# A nanobody against a UPF0033 domain

The starting design is a nanobody that sits across a loop of its target, a UPF0033 domain-containing protein from Bacillota, with CDR3 reaching toward the adjoining helix. Every structure and outcome described here is a computational prediction, untested by experiment.

Target sequence: MVDARGFSCPMPVVMTKKEIEKTKAAQLEVMVDNKVSVENITRFAQNIGYSVEVVKEGEDFKLKLKK

Starting nanobody: EVQLVESGGGLVQPGGSLRLSCAASGFDFEDHYMYWVRQAPGKGLEWVATITSYTNRKYYVDSVKGRFTISRDNAKKSLYLQMNSLRAEDTAVYYCARPNEDYYDSDDLEELFAYRGQGTLVTVSS

The predicted pose of the binder on its target:
């Protein structure tokens, strides 16, 4: 799981990319606190073959990445 | 041009307190998440704290939770870090920072937090 809450563009995408490259995980959860990060991570993940489910958790967002 | 100037560092004993300040100019300060990062001697940058823009939510690295408080004053374009219960491992140069939003393919904190001042030294020594 990547917790990128408290980070603005471009940090959440960079953190997600690094975790994927390090672990090569088929499934990954990412937490963010802003919609711009949801959009940017979704675009990045889809471009490299993940489907993305977005779940709103209070004021935060959880992205579930799955190949 | 983005400018950030940190102040308030000094020498304190373990258990002591300091308050850091940062003066910001050259960008719409109120629209940006603001960060404190630090660099201990001979080490890389470490993220310490974030305060979000309009919602003023605050986030901290685990090692400083309960001891440090980040705050901002948008009218004065100023960022603050109240540091209490200081420990020797808090010794570092502290920087007020924001990310360079144009660097999507960097994985280096030095590049990502390119907008920072010269820093202010905090030394915690018995």
């Amino acid at each position: 799981m990547v917790d990128a809450r408290g980070f603005s563009c471009p940090m959440p995408v960079v953190m997600t990319k690094k975790e994927i490259e390090k672990t090569k995980a088929a499934q990954l959860e990412v937490m963010v606190d802003n919609k711009v990060s949801v959009e940017n991570i979704t675009r990045f993940a889809q471009n490299i073959g993940y489907s993305v489910e977005v779940v709103k958790e209070g004021e935060d967002f959880k992205l579930k990445l799955k190949k | 041009e983005v400018q950030l100037v940190e102040s308030g560092g000094g020498l304190v004993q373990p258990g002591g307190s300091l308050r850091l300040s940062c003066a910001a100019s050259g960008f719409d300060f109120e629209d940006h998440y603001m960060y404190w990062v630090r660099q201990a001697p001979g080490k890389g940058l470490e993220w310490v704290a974030t305060i979000t823009s309009y919602t003023n939510r605050k986030y901290y690295v685990d090692s400083v939770k309960g001891r440090f408080t980040i705050s901002r004053d948008n009218a004065k374009k100023s960022l603050y870090l109240q540091m209490n219960s200081l420990r020797a491992e808090d010794t570092a140069v502290y920087y007020c920072a924001r990310p360079n939003e144009d660097y999507y393919d960097s994985d280096d904190l030095e590049e990502l937090f390119a907008y920072r001042g010269q820093g202010t030294l905090v030394t915690v020594s018995s």

Residues are numbered sequentially along each chain, with no antibody numbering scheme. Binder Y33 lies against target G6, F7, S8 and D33, and hydrogen-bonds to D33. Binder Y35 and W47 press on target F7, while binder Y35 and T50 hydrogen-bond to target S8 and the G6 backbone, respectively. Binder Y59 covers target R5 and G6 and also bonds to D33, and binder R57 forms a salt bridge with target D60. From CDR3, Y104 meets target P10, L112 meets target M11, and D107 meets target K18.

Each mutant is made from, and compared with, the best design so far, called the working design.

## Charged contacts in CDR2 and CDR3

Can one positive charge stand in for another, as in the CDR2 replacement R57K? The mutant is predicted to bind worse, so arginine stays. R57 pairs with target D60, whereas with lysine the nanobody cannot be placed reliably. Arginine's longer reach and broad charged tip may matter as well as the charge itself.

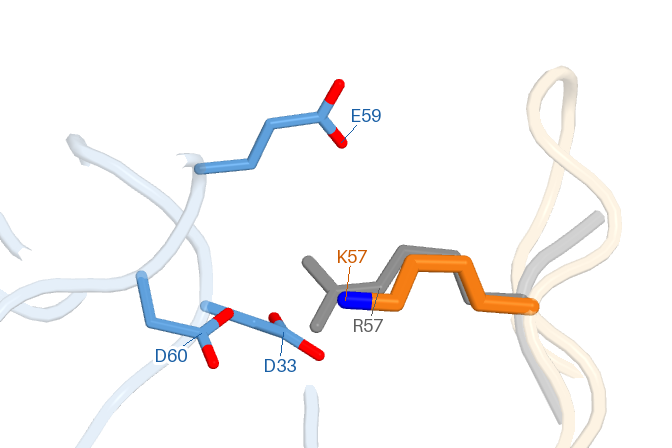
R57K near target D33, E59 and D60, with the old side chain in gray, the new one in orange and target residues in blue. Here and below, any dashes link polar atoms that lie close in one sampled model; the text goes by what most predictions agree on, which may be fewer bonds.

What happens when D107N removes a charge from CDR3? Predicted affinity is about the same, and the working design keeps aspartate. D107 rests against target K18, while the similarly sized asparagine only grazes target V14 and K18. The negative charge apparently contributes little in this setting.

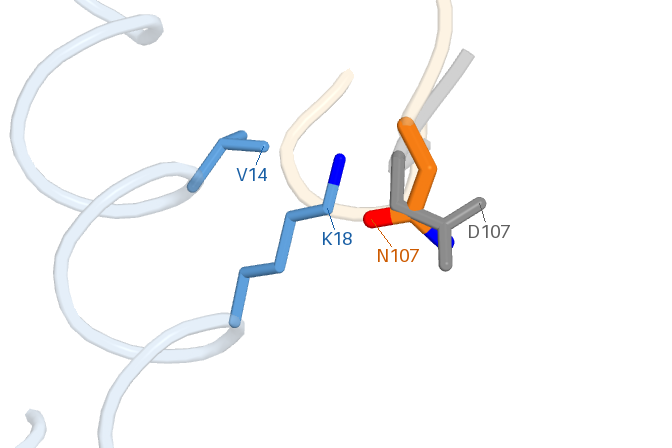
D107N beside target V14 and K18.

## Around the target loop

How does the nanobody respond to H32Y, S53D and E101Y together, one replacement in each CDR? Computed binding goes down, and the set is dropped. Binder H32 and S53 have no stable contact with the target, and E101 just brushes target C9 and P10. The mutant has no dependable binding geometry, and the loss cannot be assigned to any one replacement.

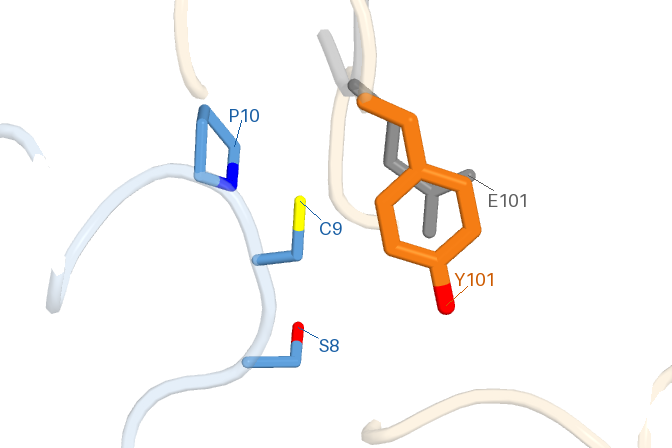
E101Y near target S8, C9 and P10.

What about Y33R, which puts a positive binder side chain near the target's acidic D33? Predicted affinity is far lower, so tyrosine remains. Its ring fits against target G6, F7 and S8 while it hydrogen-bonds to D33; with arginine, no convincing complex emerges. A possible charge pair seems a poor substitute for that flat, close fit.

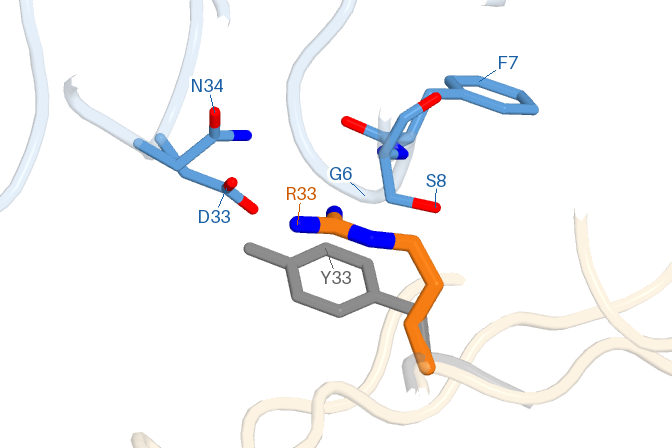
Y33R, overlaid on the earlier design's pose, with target G6, F7, S8, D33 and N34.

Does a larger side chain in CDR3, N100Y, make a difference? Computed binding hardly moves, and N100 is retained. Asparagine and tyrosine both merely skim target P10, so the ring appears to find no additional surface to cover.

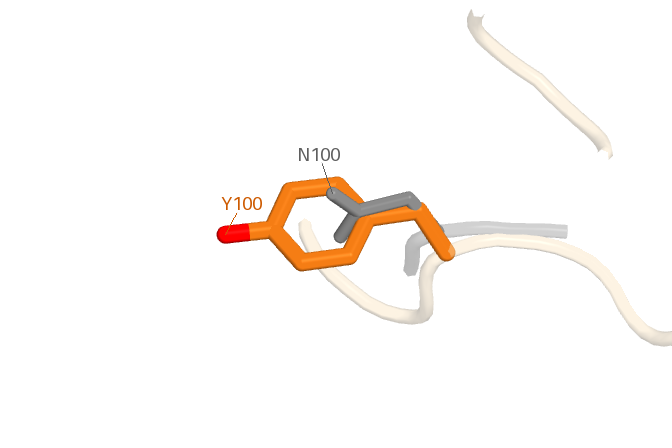
N100Y, with no target residue close enough to be drawn.

And one position earlier, what does P99L do? This mutant is predicted to bind better and becomes the working design. Proline makes only glancing contact with target S8 through M11, whereas leucine settles against S8 and M11. Its branched hydrocarbon probably fills space beside the nonpolar methionine, though releasing proline's backbone constraint could also contribute.

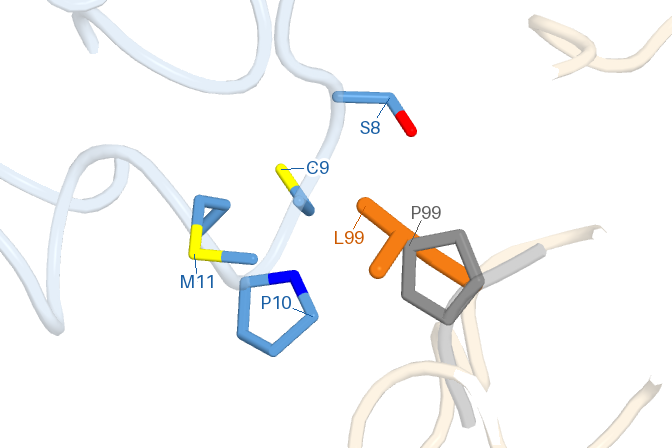
P99L beside target S8, C9, P10 and M11.

What if that side chain grows longer and takes a charge, with L99R? Predicted affinity decreases sharply, and leucine stays. In place of leucine's contacts with target S8 and M11, there is no trustworthy pose at all. A likely reason is the cost of burying a bulky charged group beside methionine.

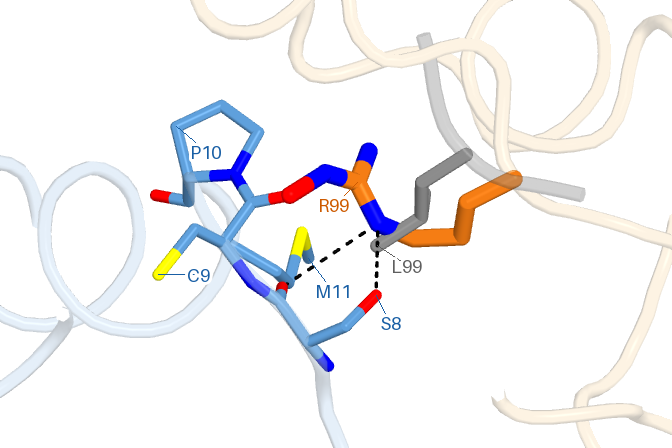
L99R beside target S8, C9, P10 and M11.

## CDR3, CDR1 and the residues behind the contacts

Does removing a single methyl group from CDR3, A114G, matter? Computed binding goes up, and G114 joins the working design. Neither alanine nor glycine holds a contact with the target, but binder Y104 now reaches target V13 and hydrogen-bonds to target N40. Glycine may give CDR3 the freedom to seat that tyrosine more closely.

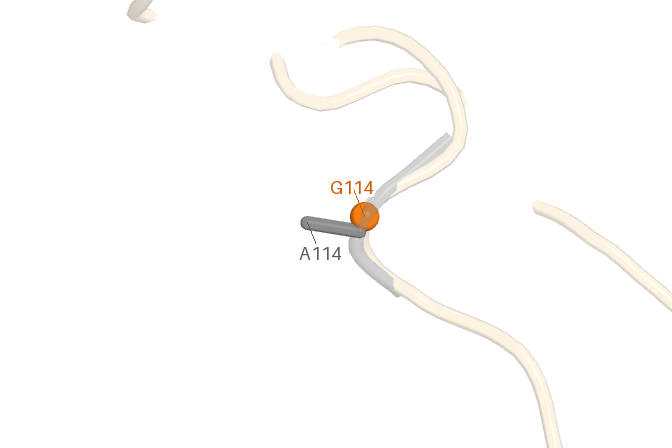
A114G, with no target residue near enough to show.

What does H32Y do on its own? Predicted affinity is essentially unchanged, so histidine stays. Neither side chain engages the target steadily. The neighbouring binder Y33 gains a hydrogen bond to target N34, which shows that an extra modelled bond need not bring a better outcome.

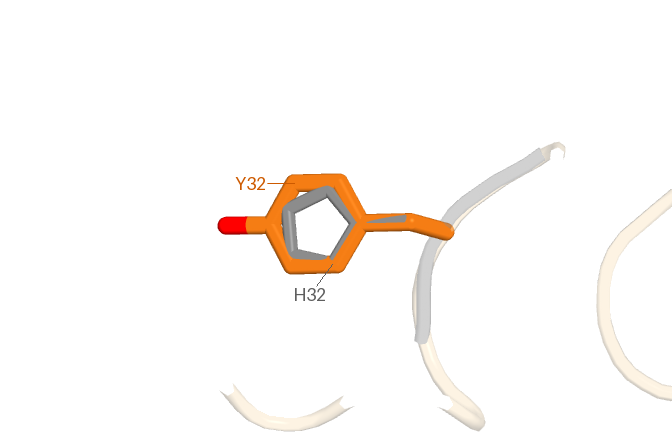
H32Y, with no target residue within drawing range.

Can a branched hydrocarbon take the place of an aromatic ring, as in Y104I? The mutant is expected to be a weaker binder and is set aside. Isoleucine keeps the contact with target P10 but loses both V13 and the hydrogen bond to N40. Tyrosine's length and polar tip probably let it span a patch that isoleucine cannot.

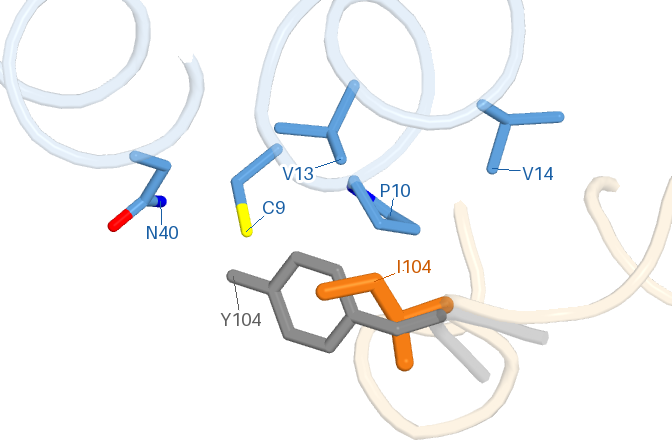
Y104I among target C9, P10, V13, V14 and N40.

What follows from F113P, near the end of CDR3? Computed binding goes down steeply, and the working design keeps phenylalanine. F113 lies against target M11, a contact that proline does not maintain. Binder L99 also loses its packing against target S8 and M11, and binder Y35 its packing against target F7. Removing the ring while constraining the backbone plausibly distorts the wider binding surface.

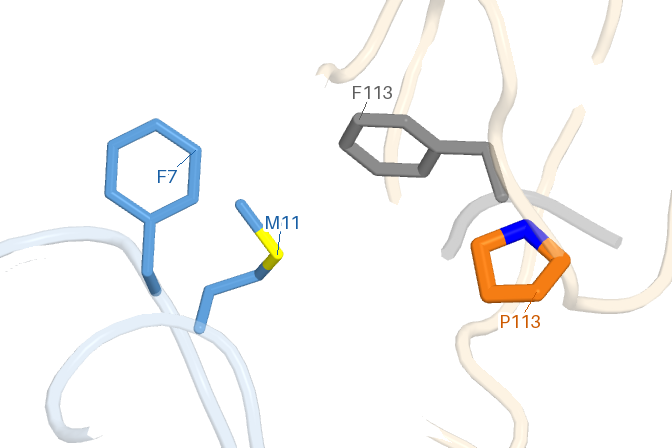
F113P near target F7 and M11.

How do F29I and H32Y in CDR1 fare together with E111Y in CDR3? Predicted affinity increases, and all three are carried forward. None of these positions touches the target consistently, before or after. Elsewhere, binder Y33 gains the hydrogen bond to target N34, and binder D107 forms a salt bridge with target K18. The effect looks indirect. H32Y alone makes little difference, but its share in this combination, like those of the other two, is unresolved.

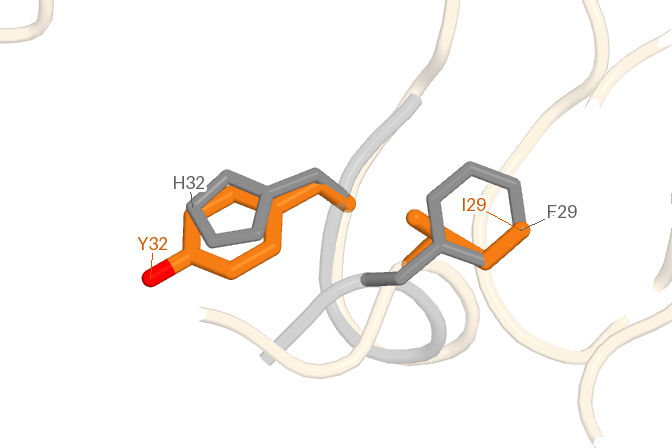
F29I and H32Y, with no target residue close enough to appear.

## CDR2 and the loop-facing surface

Could position 57 use a nonpolar side chain, through R57I? The mutant is predicted to bind worse, and arginine again remains. Isoleucine gives up the salt bridge to target D60 and finds no lasting contact in exchange. Together with the lysine result, this suggests that the site favors both arginine's charge and its shape.

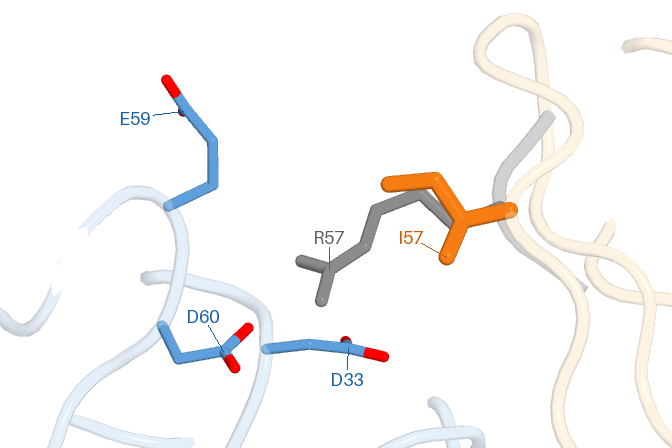
R57I near target D33, E59 and D60.

What if Y33S, Y35N and T50Q offer the target loop a different set of polar groups? The result is expected to be a much weaker binder, and none of the three is kept. The original residues enclose target G6, F7 and S8 and hydrogen-bond to target G6, S8, D33 and N34. The mutant's placement is uncertain. Polar groups probably need the right geometry and surrounding packing to work here, although the three effects cannot be separated.

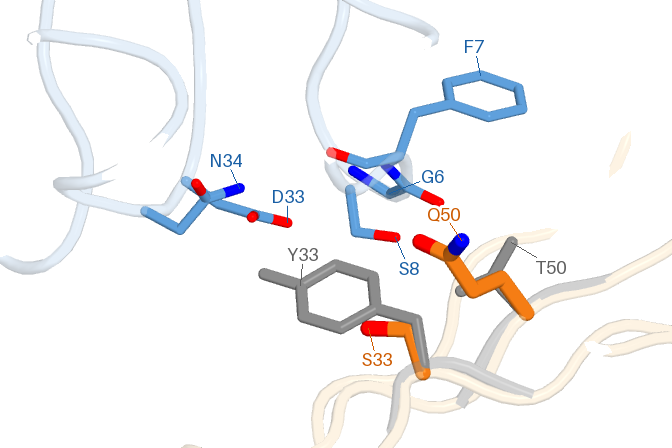
Y33S and T50Q, overlaid on the earlier design's pose, with target G6, F7, S8, D33 and N34.

## CDR3 from the target loop to the helix

How does position 100 take to a hydrocarbon, with N100L? Computed binding stays roughly level, leaving the working design as it is. Asparagine brushes target P10, and leucine only brushes C9 and P10, while binder L99 loses its packing against target S8. As with tyrosine, added bulk here seems to gain little.

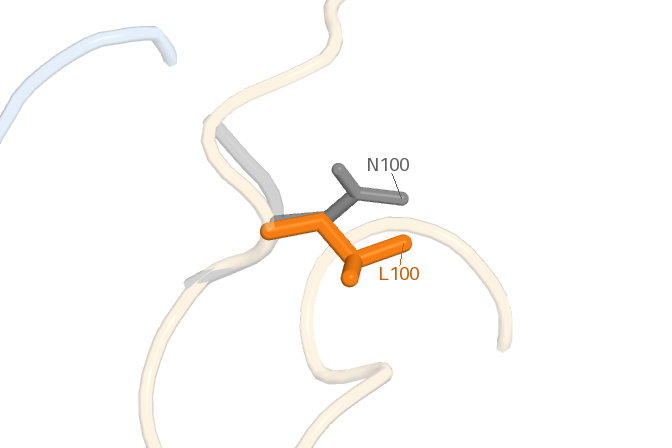
N100L, with no target residue near enough to be drawn.

What comes of exchanging a charge for an aromatic ring, with D107Y? Predicted affinity is higher, and the replacement is adopted. Aspartate contacts target K18 and forms a salt bridge with it; tyrosine lies along target M11, V14, M15 and K18. Nearby, binder D105 trades a salt bridge with target K17 for a backbone hydrogen bond to the same residue. Covering this largely nonpolar helix face appears to outweigh the lost charge pairs.

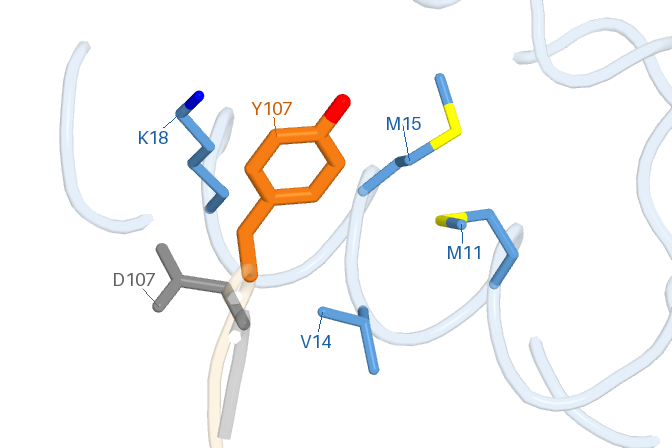
D107Y beside target M11, V14, M15 and K18.

## The whole interface

The best design overall carries F29I, H32Y, P99L, D107Y, E111Y and A114G. It is predicted to bind far better than the starting nanobody, and its interface is modelled with confidence.

Final nanobody: EVQLVESGGGLVQPGGSLRLSCAASGFDIEDYYMYWVRQAPGKGLEWVATITSYTNRKYYVDSVKGRFTISRDNAKKSLYLQMNSLRAEDTAVYYCARLNEDYYDSYDLEYLFGYRGQGTLVTVSS

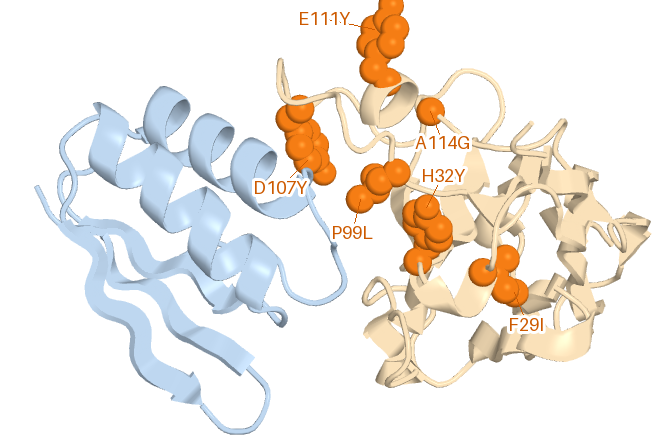
The final complex, with the target in pale blue, the binder in pale orange and side chains that differ from the start as orange spheres.

At the target's R5 to S8 loop, the predictions favor aromatic packing combined with well-placed hydrogen bonds, supplied by binder Y33, Y35, W47, T50 and Y59. The roles of W47 and Y59 rest on contacts alone, since neither is varied. Opposite target D60, arginine at binder position 57 is preferred to lysine or isoleucine.

Along the helix, the predictions favor nonpolar coverage: binder L99, L112 and F113 around target M11, tyrosine at 104 over target P10 and V13, and tyrosine at 107 across target M11, V14, M15 and K18. Glycine at binder position 114 seems to help indirectly, while position 100 is indifferent to the replacements tried.

The changes to avoid in the binder, by these predictions, are arginine at 33 or 99, proline at 113, isoleucine at 104, and wholesale exchange of the loop-facing residues for nonaromatic polar ones.